Interviewer: What is the target, and where does the binder sit?

Designer: The target is a bacterial 3-deoxy-manno-octulosonate-8-phosphatase. The binder, a nanobody, covers a patch of helices, loops and a little strand. Every structure here, and every verdict on whether binding rises, falls or holds, is computed rather than measured.

Interviewer: The target sequence is: MKTNSKNNQKHSLVLKNIQLIVYDFDGVMTDNKVIVREDGLESVVVNRSDGLAIEMIKSKGIKQIILSKEKNRVVEMRAKKLGISVIKGINNKKETLISYCKEENIQLNGVVYIGNDINDLEAMKMVGYPICPLDAYEEVREISKIILDVPGGNGVVRDFLKYIKIDCNQGDT

The starting nanobody is: QVQLQESGGGLVQPGGSLRLSCAASGSVSSIFRMGWYRQPPGKQREWVATIWSDGDIRYADSVKGRFAISRDNAKNTVYLQMNDLKPEDTAVYYCNAIDGTSGSWGQGTQVTVSS

With residues numbered sequentially along each chain, not by an antibody scheme, what touches what?

Designer: The binder's CDR1 meets the target around Leu108 and Met124 to Gly128, CDR2 lies near Lys145, and CDR3 reaches Leu108 and Met126. Framework Tyr37 rests against target Lys125, and Trp47 against target Glu142 and Ile143.

Interviewer: In the first trial, is binding impaired by changing the binder's Arg33 to Ile?

Designer: Yes, predicted binding is severely impaired. In CDR1, Arg33 hydrogen-bonds to the backbone of target Met124, Lys125 and Val127 and leans on Lys125. Isoleucine's side chain cannot donate such bonds, which may be why the variant has no reliable placement. The starting design remains the baseline.

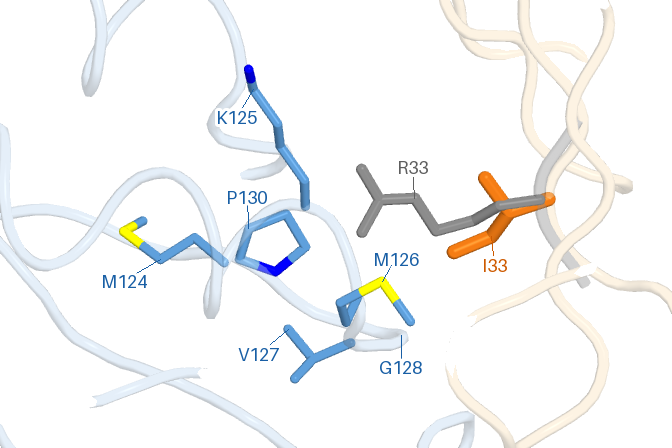
Arg33 to Ile, overlaid on the earlier pose, with the old side chain gray, the new one orange and target residues including Met124, Lys125 and Val127 blue. In every panel, a dashed line is a polar contact in that particular model; the discussion ignores those that don't recur across predictions.

Interviewer: Would Arg33 to Leu be considered an affinity-maturing substitution?

Designer: No, it sharply erodes predicted affinity. Leucine also offers only hydrocarbon where arginine bonds to the target backbone, and no dependable pose emerges. Arg33 stays.

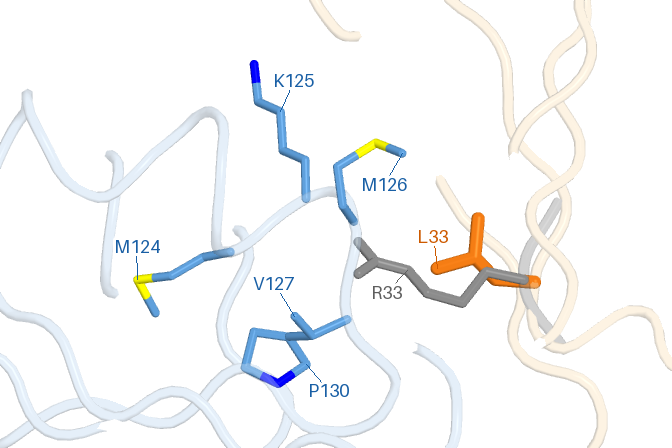
Arg33 to Leu, overlaid on the earlier pose, beside target Met124 to Val127.

Interviewer: Claim: combining Ile57 to Thr, Ile98 to Val and Gly100 to Thr makes a better binder than the baseline. Agree or disagree?

Designer: Agree, it is predicted to bind far better and becomes the baseline. In CDR3, Thr100 keeps glycine's backbone hydrogen bond with target Leu108 and adds packing against Gln107 and Asn109. Val98 rests on target Met126 as isoleucine does, while CDR2 position 57 makes no lasting contact either way. The added packing is a plausible cause, but no substitution is tested alone.

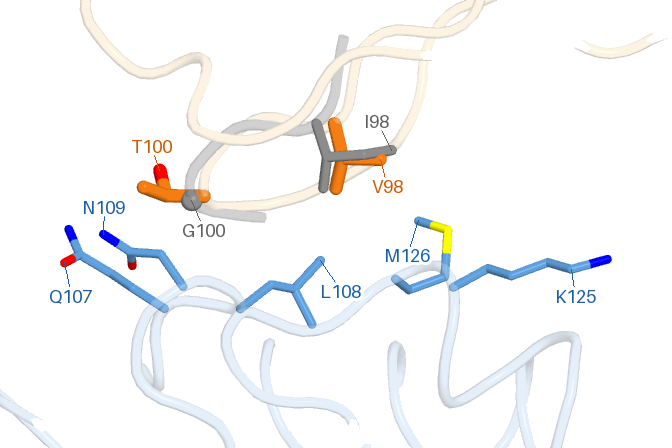
Gly100 to Thr and Ile98 to Val, with target Gln107, Leu108, Asn109 and Met126.

Interviewer: Does the combination of Phe32 to Gln, Arg58 to Gln and Thr100 to Val reduce affinity?

Designer: Yes, it greatly reduces computed affinity and is dropped. In the baseline, CDR1's Phe32 nestles against target Leu108, Asn109, Val127 and Gly128, and CDR2's Arg58 bonds to the backbone of target Ser144 and Lys145. The variant gives up a ring, a charge and Thr100's hydroxyl together, and cannot be placed with confidence, so the blame stays unassigned.

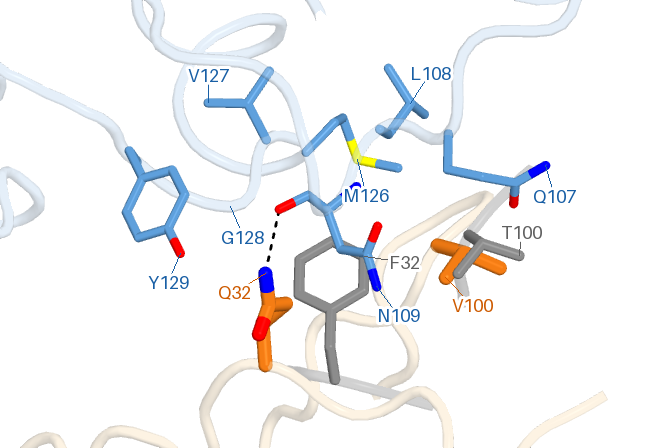
Phe32 to Gln and Thr100 to Val, with target Gln107 to Asn109 and Met126 to Tyr129.

Interviewer: After Arg33 to Gly, does the nanobody bind more or less avidly?

Designer: Much less avidly, the prediction suggests, so the baseline stands. Glycine removes the side chain that bonds to the target backbone and may also loosen CDR1. The complex has no trustworthy arrangement.

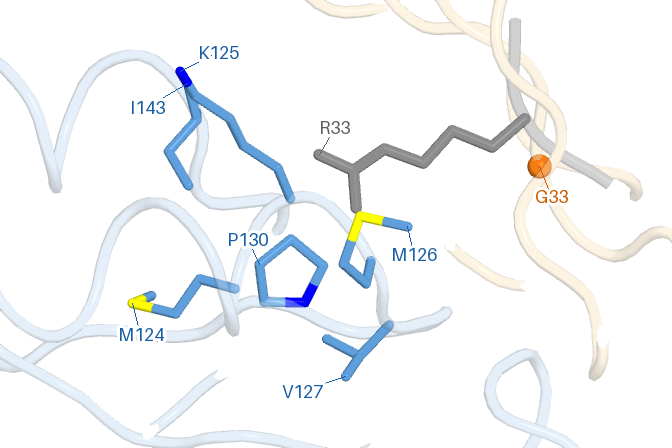
Arg33 to Gly, with target Met124 to Val127, Pro130 and Ile143.

Interviewer: Is binding impaired by Arg33 to Phe?

Designer: Yes, modelled binding is badly impaired, and arginine is kept. Phenylalanine has bulk but no donor for the backbone around target Lys125. Its pose is uncertain, and size alone apparently cannot replace those bonds.

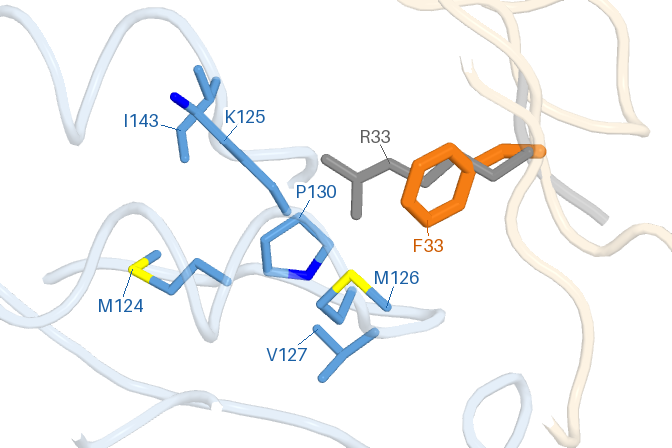
Arg33 to Phe, overlaid on the earlier pose, near target Met124 to Val127.

Interviewer: Would Asp56 to Tyr, Arg58 to Ser and Asp99 to Ser together mature affinity?

Designer: No, they heavily erode predicted affinity, and none is kept. In CDR2, Tyr56 trades a salt bridge with target Lys145 for a bond to its backbone and packing on Gln9 and Lys145. Ser58 loses arginine's bonds to target Ser144 and Lys145 and only grazes Lys6. CDR3 position 99 skims target Leu108 either way, and framework Asp61 stops packing on target Glu142. The lost CDR2 polar contacts may outweigh the gains, though the effects cannot be separated.

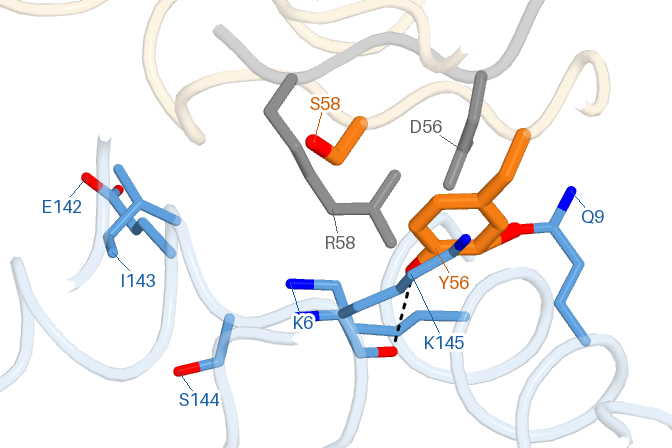
Asp56 to Tyr and Arg58 to Ser, with target Lys6, Gln9, Ser144 and Lys145.

Interviewer: Claim: the Phe32 to Lys variant binds better than the baseline. Agree or disagree?

Designer: Disagree; it is expected to bind worse, so Phe32 stays. Of the ring's target partners, lysine keeps only Asn109. Binder Ser30 and Val98 gain contacts with that asparagine, and Arg33 picks up target Pro130 but loses its bond to the Lys125 backbone. A slender charged chain probably covers this patch less well than a ring.

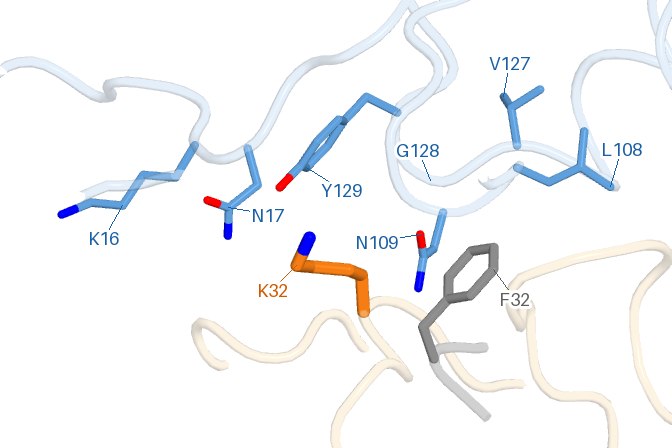
Phe32 to Lys, with target Leu108, Asn109, Val127 and Gly128.

Interviewer: Does Gly103 to Phe reduce the binder's affinity?

Designer: Yes, computed affinity falls steeply, and the baseline is unchanged. This CDR3 glycine only brushes target Met126. Phenylalanine packs against it, but binder Asp61 loses its backbone hydrogen bond and packing with target Glu142. Accommodating the ring may disturb the interface elsewhere.

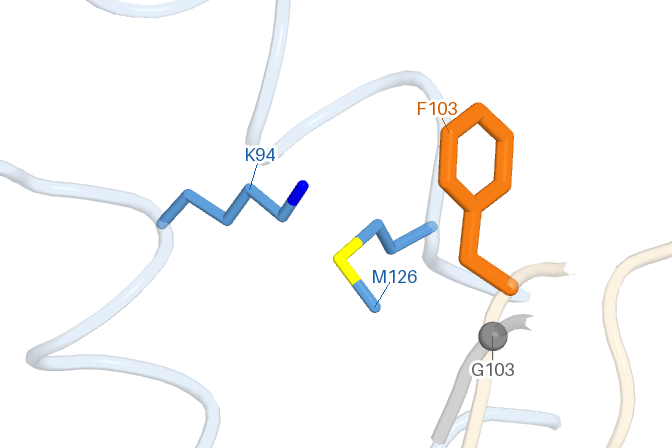
Gly103 to Phe, with target Lys94 and Met126.

Interviewer: After Phe32 to Leu, is binding more or less avid?

Designer: Far less avid in the prediction, so it is set aside. Leucine touches target Asn109 and Met126, leaving Leu108, Val127 and Gly128, and the nanobody shifts. Binder Trp52 gains contact with target Ser144, and Arg58 with target Arg141 and Ile147. However, binder Arg33 loses its bond to Met124, while Tyr37 and Trp47 come off target Lys125 and Ile143, respectively. Hydrophobicity alone seems insufficient here.

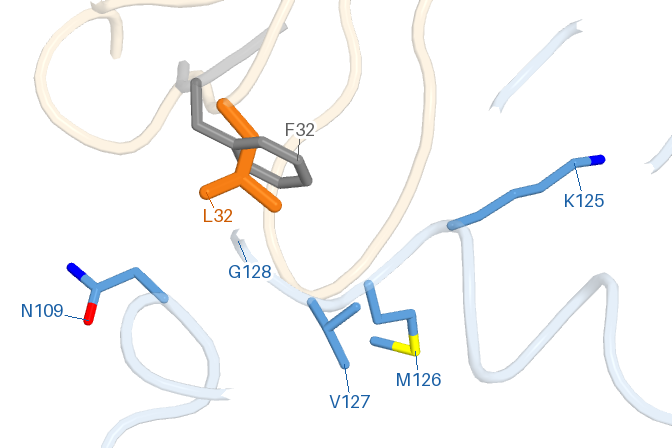
Phe32 to Leu, with the old binder overlaid on the new pose, near target Asn109 and Lys125 to Gly128.

Interviewer: Is binding impaired by Arg33 to Tyr?

Designer: Yes, predicted binding is strongly impaired, and the baseline holds. No convincing pose appears. Tyrosine can donate a hydrogen bond, but its rigid, neutral side chain presumably cannot engage the target backbone as arginine does.

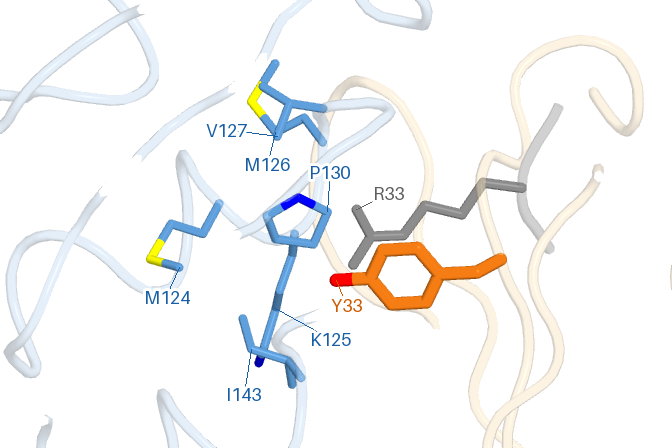
Arg33 to Tyr, with target Met124 to Val127, Pro130 and Ile143.

Interviewer: Would Gly103 to Glu count as affinity-maturing?

Designer: Yes, it matures predicted affinity and joins the baseline. Where glycine hardly reaches target Met126, glutamate packs against it and forms a salt bridge with target Lys94. Since phenylalanine also packs there yet fares poorly, the charge pairing on a slimmer side chain is the likelier benefit.

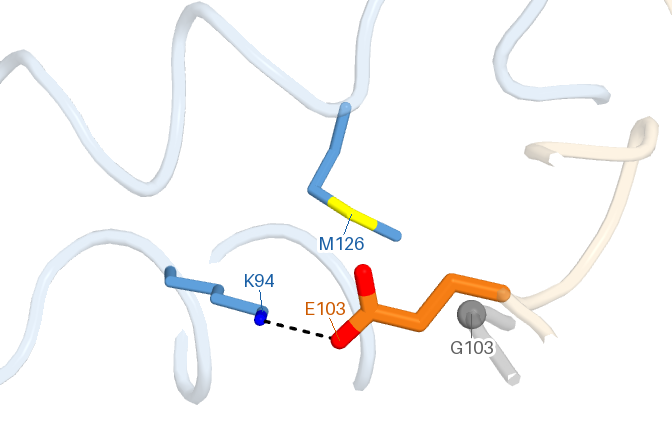
Gly103 to Glu, with target Lys94 and Met126.

Interviewer: Claim: on this new baseline, Arg33 to Tyr gives a better binder. Agree or disagree?

Designer: Disagree; it is again predicted to bind far worse and is discarded. The placement remains unreliable, so Glu103 apparently cannot make up for arginine's bonds to the target backbone.

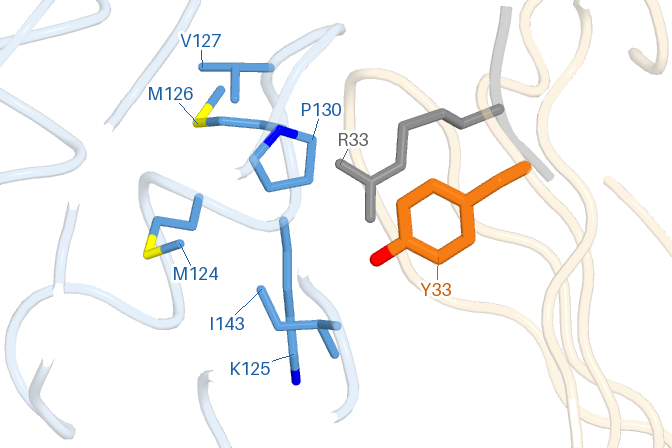
Arg33 to Tyr, beside target Met124, Lys125, Val127 and Pro130.

Interviewer: Does Arg33 to Lys reduce affinity?

Designer: No, it raises computed affinity, and Lys33 is carried forward. Lysine keeps the backbone bonds to target Lys125 and Val127, giving up the Met124 bond and the packing on Lys125. A long, flexible, positive donor seems to suit these backbone carbonyls, though the contacts don't explain why lysine beats arginine.

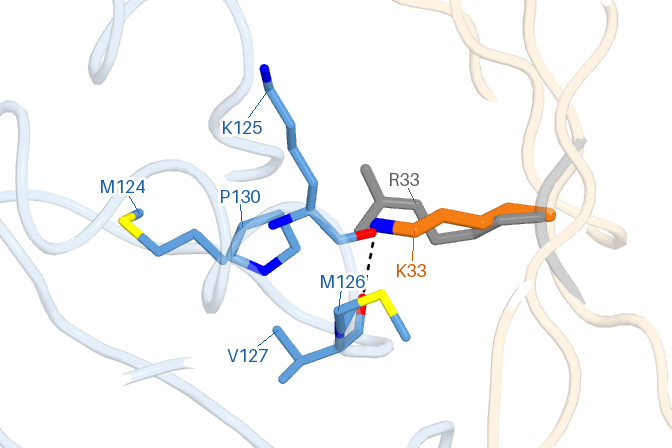
Arg33 to Lys, with target Met124 to Val127 and Pro130.

Interviewer: After Phe32 to Ile, does the nanobody bind more or less avidly?

Designer: Much less avidly, by the prediction, and Phe32 is retained. The variant has no well-defined pose. A branched side chain probably cannot reproduce the flat ring's fit against target Leu108, Asn109, Val127 and Gly128.

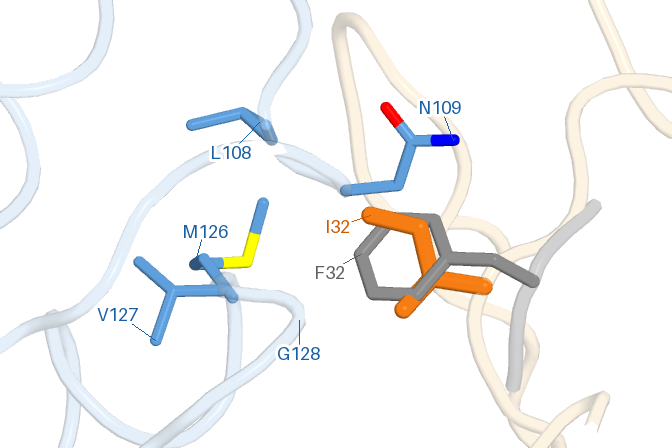
Phe32 to Ile, with target Leu108, Asn109 and Met126 to Gly128.

Interviewer: Is binding impaired by Phe32 to Val?

Designer: Yes, modelled binding is greatly impaired, so the baseline stays. Valine keeps target Asn109 and Gly128 and adds Tyr129, but loses Leu108 and Val127. Binder Ser30 gains a backbone bond to target Asn109 and Val98 reaches target Leu108, while Asp61 slips off target Glu142. These gains seem not to replace the ring.

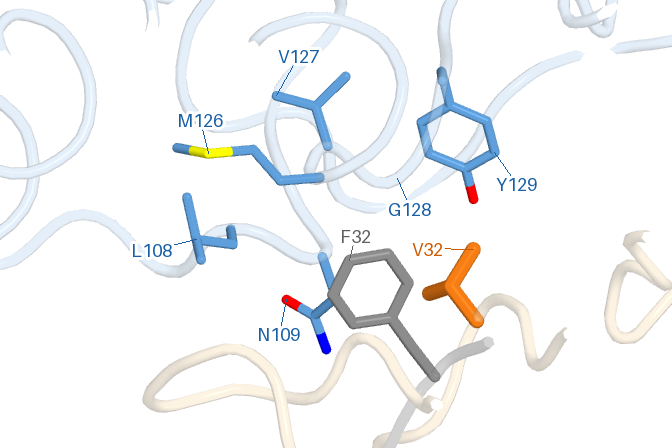
Phe32 to Val, with target Leu108, Asn109 and Met126 to Tyr129.

Interviewer: Would a trial of Asp54 to Glu, Arg58 to Trp and Thr101 to Asp mature affinity?

Designer: No, it erodes predicted affinity and is not adopted. In CDR2, Glu54 loses aspartate's salt bridge with target Lys145, and Asp56 loses its own. Trp58 exchanges arginine's backbone bonds for packing on target Pro130 and Ile143 to Lys145. Binder Lys33 loses its bond to target Val127, and Trp52 now packs on target Gly128 instead of bonding to it. CDR3 position 101 just skims target Ile98 and Leu108 either way. Trading polar contacts for packing may be the cost, but no single substitution can be blamed.

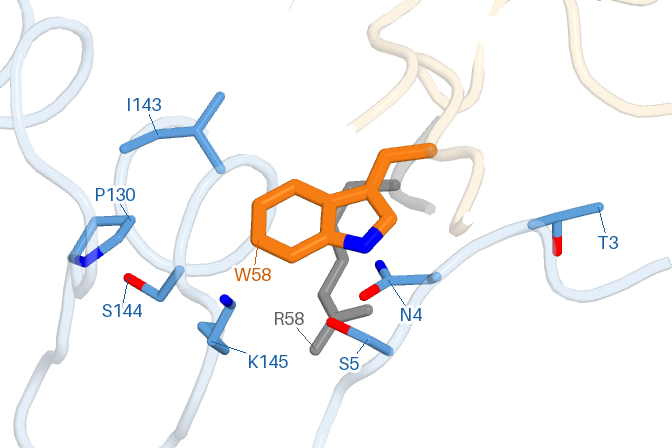
Arg58 to Trp, with target Pro130 and Ile143 to Lys145.

Interviewer: Claim: the Val98 to Glu variant binds better than the baseline. Agree or disagree?

Designer: Disagree; it is expected to bind far worse, and valine stays. Val98 lies against target Met126, whereas the variant has no credible pose. Putting a charge against that nonpolar side chain is probably costly.

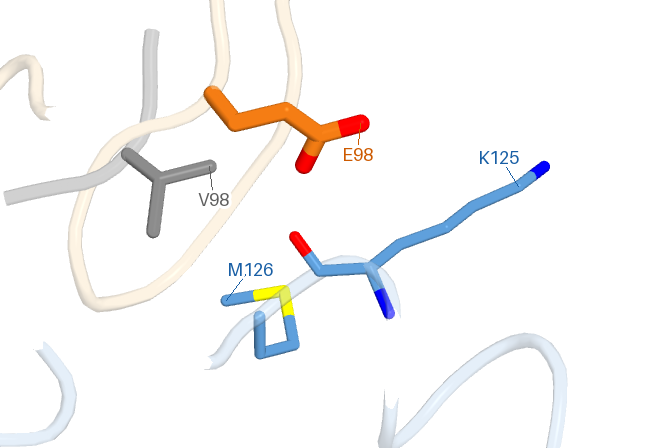
Val98 to Glu, with target Lys125 and Met126.

Interviewer: Which design is best overall?

Designer: The one carrying Arg33 to Lys, Ile57 to Thr, Ile98 to Val, Gly100 to Thr and Gly103 to Glu. It is predicted to bind far better than the start, with a confidently modelled interface.

Its sequence is: QVQLQESGGGLVQPGGSLRLSCAASGSVSSIFKMGWYRQPPGKQREWVATIWSDGDTRYADSVKGRFAISRDNAKNTVYLQMNDLKPEDTAVYYCNAVDTTSESWGQGTQVTVSS

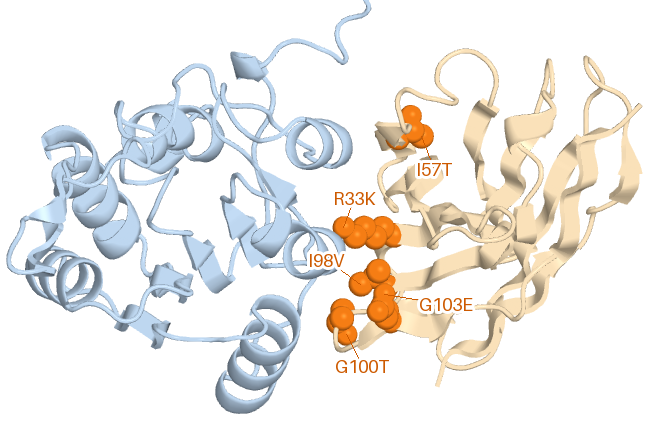
The whole final complex, with the target pale blue, the binder pale orange and side chains that differ from the start as orange spheres.

Interviewer: What does this target want from a binder?

Designer: In CDR1, the predictions favor phenylalanine at 32 and a flexible, positive donor at 33 for the target backbone at Lys125 and Val127, with lysine ahead of arginine. In CDR3, they favor glutamate at 103 beside target Lys94 and a nonpolar residue at 98 against target Met126. Threonine at 100 is favored too, though only as part of a combination.

The favored design also keeps binder Asp54, Asp56 and Arg58 around target Lys145, again on evidence from combined substitutions. Its Tyr37, Trp47 and Trp52 supply packing but are never varied. The predictions argue against uncharged residues at 33, aliphatic residues or lysine at 32, a negative charge at 98 and a bulky ring at 103.